# Shaping an antibody interface on a bacterial lactoylglutathione lyase

The surface covered by the binder, an antibody Fv, consisted of loops, short stretches of strand and part of a helix on a bacterial lactoylglutathione lyase. It mixed charged side chains with valines and included the enzyme's C-terminal tail. All structures and changes in binding were computed, not measured.

Target sequence: MLTHAPMTTILPVKDLSRACDFYGKTLGLSATGLQADGKFLFNCNGGAVLALFPKPEGTRAEHTAVSFRVDDIVSEIRDLESRGVKFQDYDLPGFKTVGHVCVLGSEKAAWFNDPEGNILCLHEDVGAR

Starting Fv: VH: EVQLVQSGAEVKKPGASVKVSCKASGYYFELYEIYWVRQAPGQGLEWIGEIDPLDDETNFNEKFKSRATLTVDTSTSTAYLELSSLRSEDTAVYYCARGPKLDYWGQGTLVTVSS VL: DIQMTQSPSSLSASVGDRVTITCKASQNIDDFLAWFQQKPGKAPKGLIRSASSLNSGVPSRFSGSGSGTDFTLTISSLQPEDFATYYCQQYKDFPVTFGQGTKVEIK

Predicted starting complex, target first:
Amino acid sequence: MLTHAPMTTILPVKDLSRACDFYGKTLGLSATGLQADGKFLFNCNGGAVLALFPKPEGTRAEHTAVSFRVDDIVSEIRDLESRGVKFQDYDLPGFKTVGHVCVLGSEKAAWFNDPEGNILCLHEDVGAR
Amino acid sequence: EVQLVQSGAEVKKPGASVKVSCKASGYYFELYEIYWVRQAPGQGLEWIGEIDPLDDETNFNEKFKSRATLTVDTSTSTAYLELSSLRSEDTAVYYCARGPKLDYWGQGTLVTVSS
Amino acid sequence: DIQMTQSPSSLSASVGDRVTITCKASQNIDDFLAWFQQKPGKAPKGLIRSASSLNSGVPSRFSGSGSGTDFTLTISSLQPEDFATYYCQQYKDFPVTFGQGTKVEIK
Repeated sequence: MLTHAPMTTILPVKDLSRACDFYGKTLGLSATGLQADGKFLFNCNGGAVLALFPKPEGTRAEHTAVSFRVDDIVSEIRDLESRGVKFQDYDLPGFKTVGHVCVLGSEKAAWFNDPEGNILCLHEDVGAR
Repeated sequence: EVQLVQSGAEVKKPGASVKVSCKASGYYFELYEIYWVRQAPGQGLEWIGEIDPLDDETNFNEKFKSRATLTVDTSTSTAYLELSSLRSEDTAVYYCARGPKLDYWGQGTLVTVSS
Repeated sequence: DIQMTQSPSSLSASVGDRVTITCKASQNIDDFLAWFQQKPGKAPKGLIRSASSLNSGVPSRFSGSGSGTDFTLTISSLQPEDFATYYCQQYKDFPVTFGQGTKVEIK
């Protein structure tokens, strides 16, 4: 049973140093450091771990790799933009961003990329819908 | 700066209707619901309903569903509550608030229902 | 419907006291709980969202805790401006419901 097993998320990165600057300095994650196997780890809230794995090809994934739960998505977008993060915008039927935010039923969401091609998301849970 | 500015106080007779406005500014109006909450004199807070400006969908407290109408005008960032068939127990201060977390509230609109 | 029950209904306290107000939900609401302050003749002011997150401009002497069904608002050192009525609210499911309020009075 994995009910109580903590999760580690592993992301492929082309340039480990550049990725560590992004997750550490730009996003503010607390570094654990380089591991013997060449992964670089960050501690996340709630005992979660984010691991950066060097991979020369990077990612070919086209889906959201990680989403961060935030309490105020509009304020968080402004803070991350001030740090150089570029948010994605969409204008599709049923999937439109306003101020980079898409309302998806019981949550608000915003997307951006790390410098390695991984798709990242912020989400805010809004409760009753 | 986020602001919700409501229309002025109203005095109504039983059986009449009232329409309260709530003009929002300082944020993306489409991203947040508008909640309507009332407070009778000396009483607690009572939820009336909410409206989502994105798609005009509404949810109501069943107590008010047959008498309350919620609308928005996104071109003016204004929400409206209309309450019909007024009774003396509808005397209250009516608030709009930015939902769902209610972080910003209007100043309130006193509606007095008296014969 | 989710009922929200606050305790106590009122309390008397002195400036500098630690004040604790509880709010109990009739079923699990995760962390979808907000706390509000209301002074006589004024609109409510949001204090806390998501059970524990302070709203902008709220003094750090206010804190919230809990999840599931049991929630607490704490004022670590009561100030003269904190004498007010406090409400909790769940926003997990419709209909949205409020606690009955807790009046904090000067002793």

Numbering runs sequentially along each chain. Binder residues are marked VH or VL, and unmarked residues belong to the target. Each step modified the best design so far, called the parent sequence.

## 1. VH Y28E and VL N55Q

VH Tyr28 rested against Val98 and Gly99, whereas VL Asn55 had no steady contact. With both edits in place, predicted binding fell, and the parent sequence was retained. VH Glu28 only grazed Val74 and Arg78. Although VH Leu31 gained Val74 and VH Tyr32 gained Asp72, these contacts may not have repaid the lost aromatic packing.

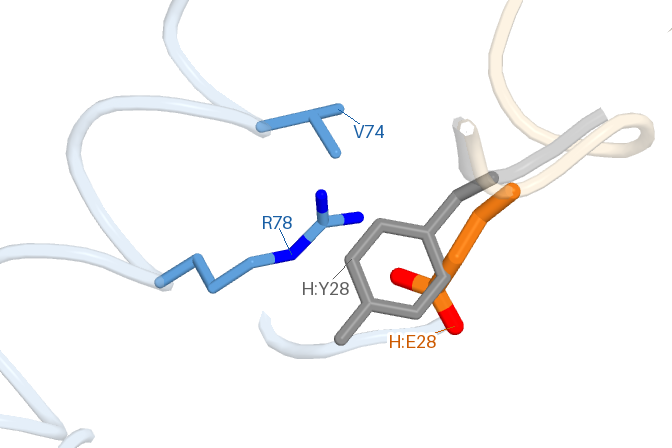
VH Y28E near Val74 and Arg78, with the old binder laid onto the new pose (old side chain gray, new orange, target blue). In every panel, a dashed line is a polar contact in that particular model; some don't hold up in repeat predictions, and the text doesn't count them.

## 2. VL F32D and VL Y91K

VL Phe32 lay against Asp125 and Gly127, while VL Tyr91 covered Val126 and shared a backbone hydrogen bond with Ala128. The modelled hold became far looser, and the edits were discarded. No reliable pose emerged, but charged groups plausibly made poor substitutes for rings along the tail.

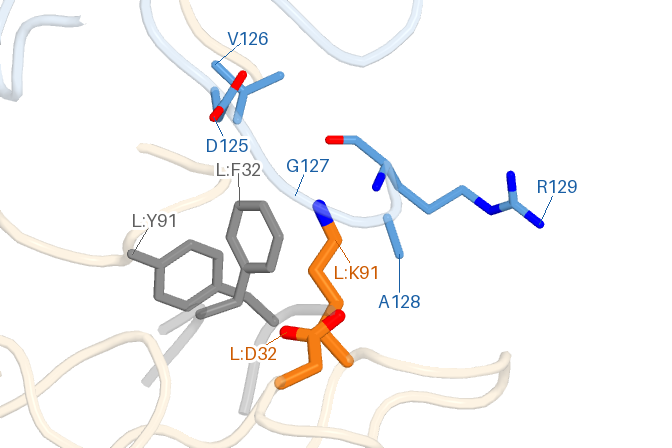
VL F32D and Y91K beside Asp125 through Arg129.

## 3. VH P100F and VH K101Y

VH Pro100 touched Val126, and VH Lys101 formed a salt bridge with Glu124 and a hydrogen bond to the Asp71 backbone. Predicted binding deteriorated sharply against the parent sequence, which was kept. The variant could not be placed with confidence; added bulk or lost charge pairing could have been responsible.

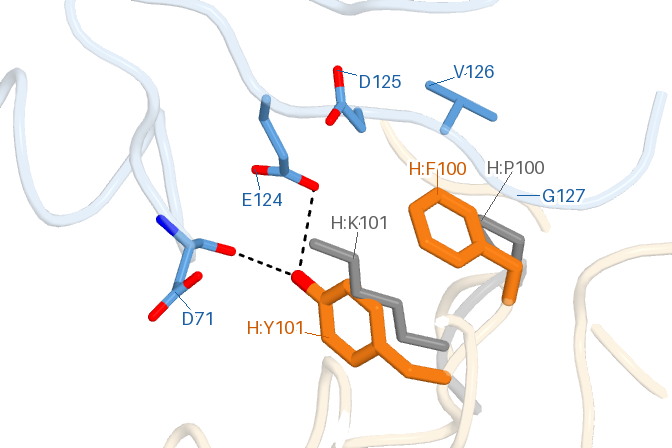
VH P100F and K101Y near Asp71, Glu124 and Val126.

## 4. VH P100S and VL N55Q

VH Pro100 sat against Val126, and VL Asn55 lacked a steady partner. These edits rendered the binder more potent in predicted binding and were carried forward. VH Ser100 hydrogen-bonded to the Val126 backbone, which proline cannot do. VH Lys101 added a salt bridge with Asp71 and a bond to the Asp125 backbone, and VH Glu30 reached Val98, though VL Ser53 lost its bond to Asp71. Better polar anchoring of the tail probably helped, but this step did not separate the edits.

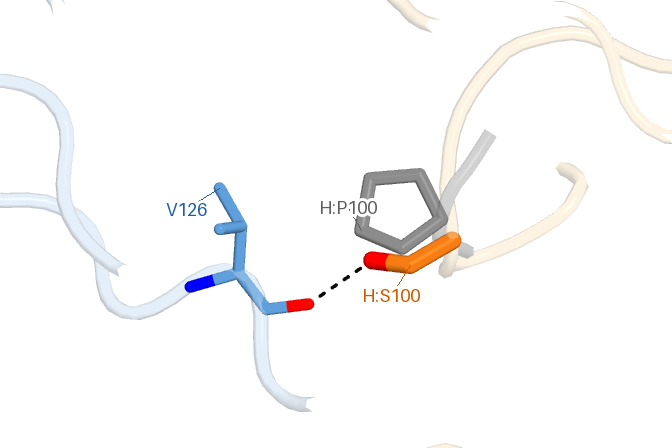
VH P100S beside Val126.

## 5. VH L54S, VL F32A, VL Y91F and VL F94Y

VH Leu54 touched Val103, while the three VL rings lined the tail, with VL Phe94 against Ala128 and Arg129. The variant was expected to bind far more weakly than the parent sequence and was set aside. Its pose was uncertain, although the smaller serine and alanine may have sacrificed packing.

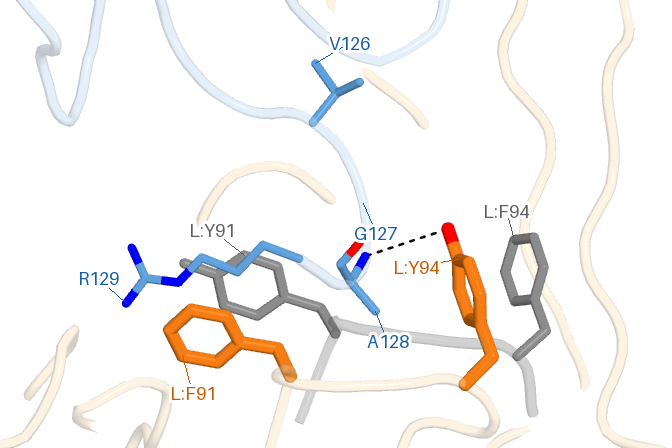
VL Y91F and F94Y beside Val126 through Arg129.

## 6. VH Y28W, VH E33L, VH L54F and VL S50F

VH Tyr28 contacted Val98 and Gly99, VH Glu33 paired with Arg129, VH Leu54 met Val103, and VL Ser50 hydrogen-bonded to Asp71. With these edits, computed binding fell steeply, and none was kept. No dependable pose was found; exchanging polar partners for hydrophobic ones perhaps left target charges unsatisfied.

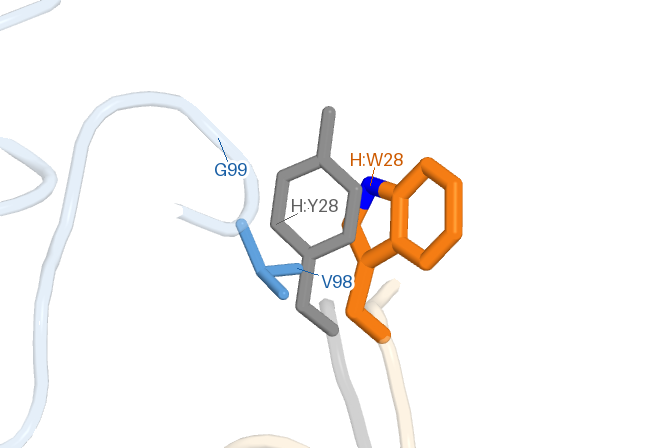
VH Y28W near Val98 and Gly99, with the variant laid onto the earlier pose.

## 7. VH Y28E

VH Tyr28 still lay on Val98 and Gly99. The edit tightened the predicted hold and entered the parent sequence. VH Glu28 now formed a salt bridge with Arg78, the likely source of the gain. VH Tyr32 engaged Asp72, VH Leu31 exchanged Val101 and Lys108 for Val74, and VH Glu30 left Val98. This variant differed from that of step 1 only by VH P100S, suggesting that the glutamate's benefit depended on the serine.

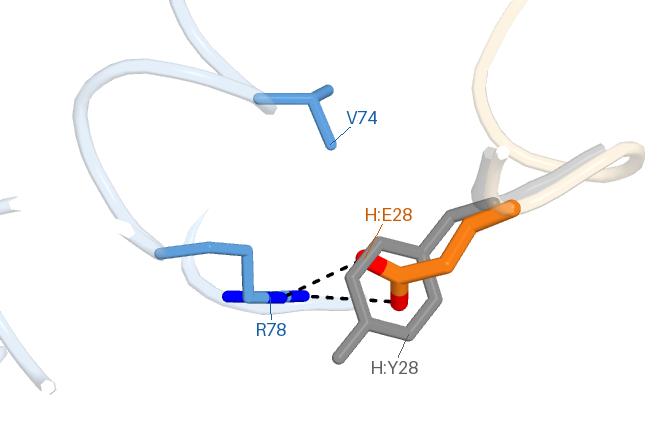
VH Y28E near Val74 and Arg78, with the old binder laid onto the new pose.

## 8. VH L31D, VH Y32H, VH Y35Q and VL F32E

VH Leu31 touched Val74 and Val98, VH Tyr32 engaged Asp72 and Val74, VH Tyr35 brushed Ala128, and VL Phe32 covered Asp125 and Gly127. Modelled binding worsened greatly, leaving the parent sequence unchanged. The pose was unresolved, but carboxylates would probably have fitted poorly beside valines and Asp125.

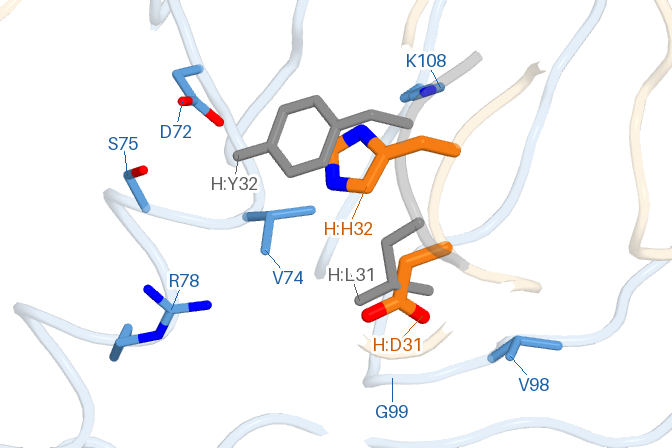
VH L31D and Y32H near Asp72, Val74 and Val98.

## 9. VH Y35P

VH Tyr35 made only glancing contact with Ala128. Proline rendered the binder far less potent in predicted binding and was rejected. It made no steady contact, yet so small a loss did not explain the result. Proline may instead have disturbed the strand supporting the binding loops.

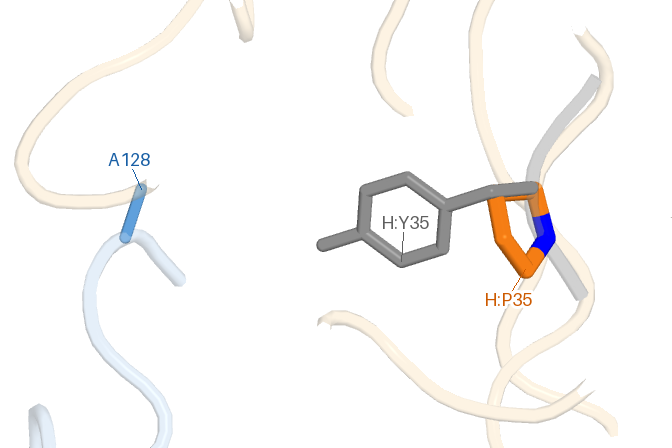
VH Y35P near Ala128.

## 10. VH Y27F, VL F32Y, VL S50T and VL D93S

VH Tyr27 had no steady contact, VL Phe32 covered Asp125 and Gly127, VL Ser50 bonded to Asp71, and VL Asp93 grazed Ala128. The variant was expected to bind more tightly and became the parent sequence. Each new residue behaved like its predecessor, and VH Leu54 gained packing against Val98. The contacts neither clearly explained the improvement nor singled out an edit.

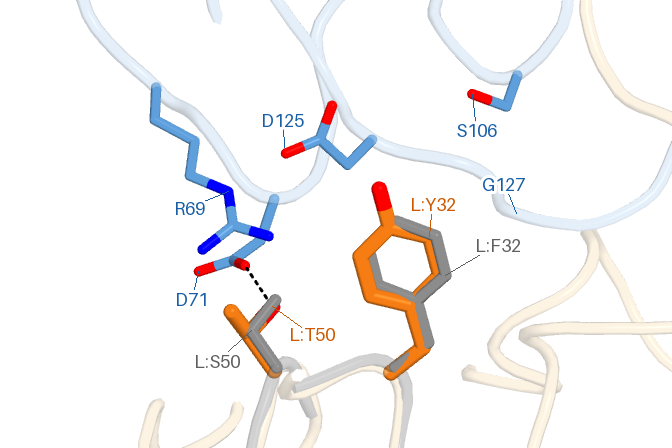
VL F32Y and S50T near Asp71, Asp125 and Gly127.

## 11. VH Y32I and VL Y32F

VH Tyr32 hydrogen-bonded to Asp72 and leaned on it and Val74, while VL Tyr32 covered Asp125 and Gly127. With both replaced, predicted binding dropped sharply, and the parent sequence stood. No trustworthy pose resulted. Because earlier designs had tolerated VL Phe32, the VH edit was the likelier cause.

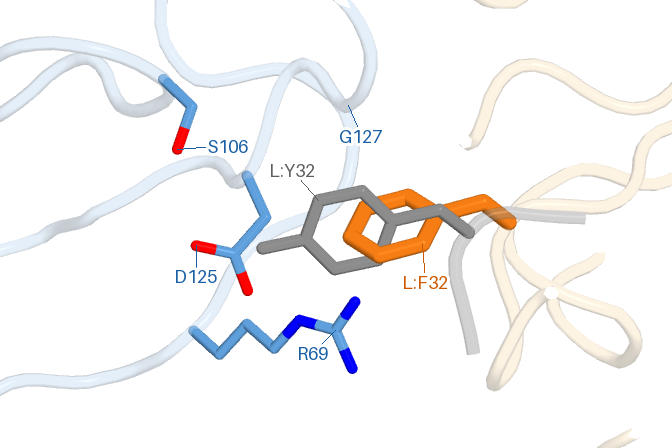
VL Y32F near Arg69, Ser106, Asp125 and Gly127.

## 12. VH L54F

VH Leu54 rested on Val98. Phenylalanine loosened the computed hold and was not retained. The ring still touched Val98, and VH Glu28 added packing against Arg78, so the contacts left the decline unexplained.

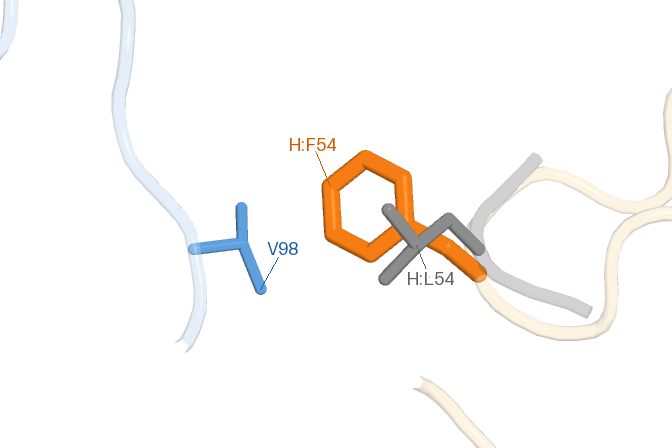
VH L54F beside Val98.

## 13. VH Y32W, VL D31M, VL S93Y and VL F94Q

VH Tyr32 engaged Asp72 and Val74, VL Asp31 paired with Arg69, VL Ser93 brushed Ala128, and VL Phe94 covered Ala128 and Arg129. Predicted binding deteriorated greatly, and the edits were dropped. Without a reliable pose, a lost salt bridge and disrupted ring packing remained only possible causes.

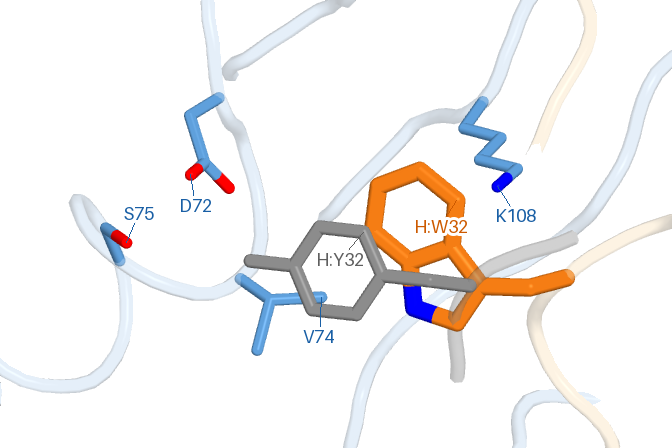
VH Y32W near Asp72, Val74, Ser75 and Lys108.

## 14. VH L31I, VL D31N, VL Y91N and VL F94Y

VH Leu31 met Val74 and Val98, VL Asp31 paired with Arg69, and VL Tyr91 and VL Phe94 lined the tail. The edits made the Fv a far weaker predicted binder and were discarded. Its placement was uncertain; neutralizing the aspartate and removing the ring over Val126 may both have contributed.

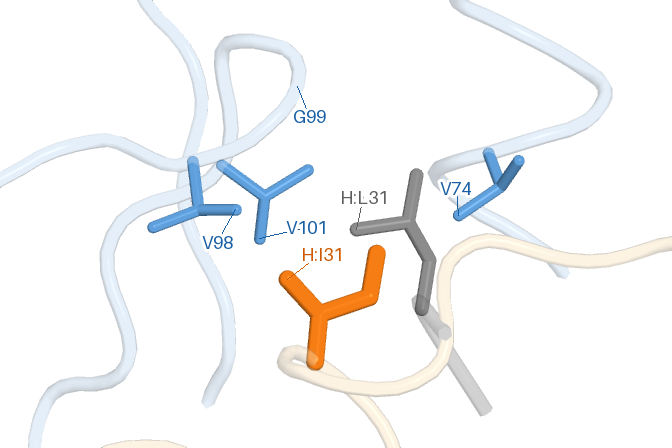
VH L31I near Val74, Val98, Gly99 and Val101.

## 15. VH Y32N and VL Y32D

VH Tyr32 lay against Asp72 and Val74, and VL Tyr32 against Asp125 and Gly127. The variant was expected to bind much more weakly than the parent sequence, which remained. No convincing pose appeared. Both rings were gone, and Asp125 may have repelled the new aspartate.

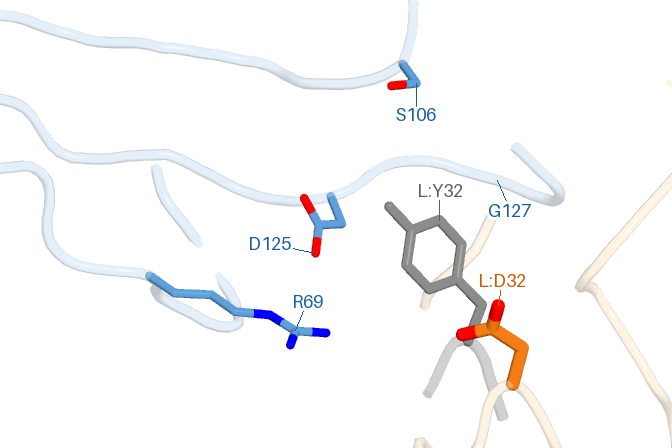
VL Y32D near Arg69, Ser106, Asp125 and Gly127.

## 16. VH K101Y, VL D31N, VL S53T and VL F94L

VH Lys101 held Glu124 and the Asp125 backbone, VL Asp31 paired with Arg69, VL Ser53 again bonded to Asp71, and VL Phe94 covered Ala128 and Arg129. With these edits, predicted binding fell steeply, and the parent sequence was kept.

VH Tyr101 merely grazed Glu124, VL Thr53 only brushed Asp71, VL Asn31 had no steady partner, and VL Leu94 retained just Ala128. Elsewhere, VH lost its bonds to Arg78 and Asp72, and VH Leu31 moved from Val74 to Val101. New links from VH Glu57 to Arg129 and VL Arg49 to the Asp71 backbone apparently could not compensate.

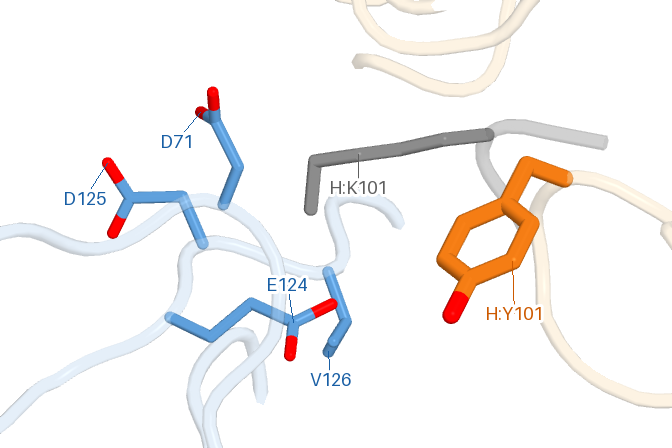
VH K101Y near Asp71, Glu124, Asp125 and Val126.

## The resulting design and the target's preferences

The best design came from step 10 and was predicted to bind far better than the starting Fv, with a confidently modelled interface. It carried VH Y27F, Y28E and P100S, together with VL F32Y, S50T, N55Q and D93S.

Final Fv: VH: EVQLVQSGAEVKKPGASVKVSCKASGFEFELYEIYWVRQAPGQGLEWIGEIDPLDDETNFNEKFKSRATLTVDTSTSTAYLELSSLRSEDTAVYYCARGSKLDYWGQGTLVTVSS VL: DIQMTQSPSSLSASVGDRVTITCKASQNIDDYLAWFQQKPGKAPKGLIRTASSLQSGVPSRFSGSGSGTDFTLTISSLQPEDFATYYCQQYKSFPVTFGQGTKVEIK

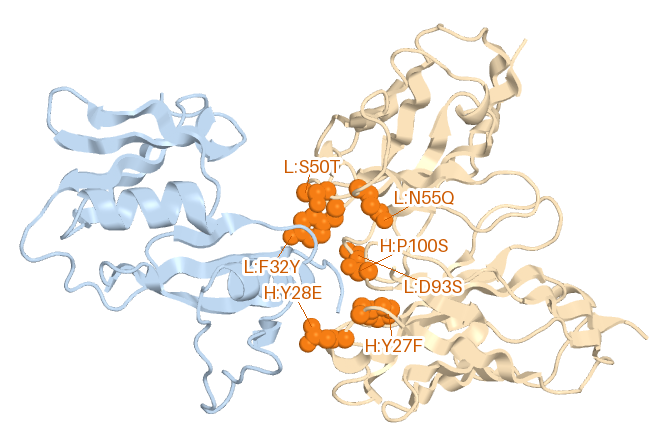
The final complex, with the target pale blue, the binder pale orange and side chains that differ from the start as orange spheres.

The predictions favored aromatic rings at VL positions 32, 91 and 94 along the target's tail, with a small hydrogen-bonding residue, VH Ser100, at the Val126 backbone. Complementary charges surrounded this core: VH Glu33 and VH Asp52 faced Arg129, VH Lys101 faced Glu124, VH Arg98 faced Asp72, and VL Asp31 faced Arg69. VH Glu28 paired with Arg78 once VH Ser100 was present. The preferred design also offered hydroxyls at VL positions 50 and 53 to Asp71, VH Tyr32 to Asp72, and leucines at VH positions 31 and 54 to the valine patch.

The predictions disfavored proline at VH position 35 and phenylalanine at VH position 54, each tested alone. They also disfavored variants that removed salt bridges, replaced VH Tyr32 or put charges in place of the VL rings, although those edits came in groups and their individual costs remained uncertain.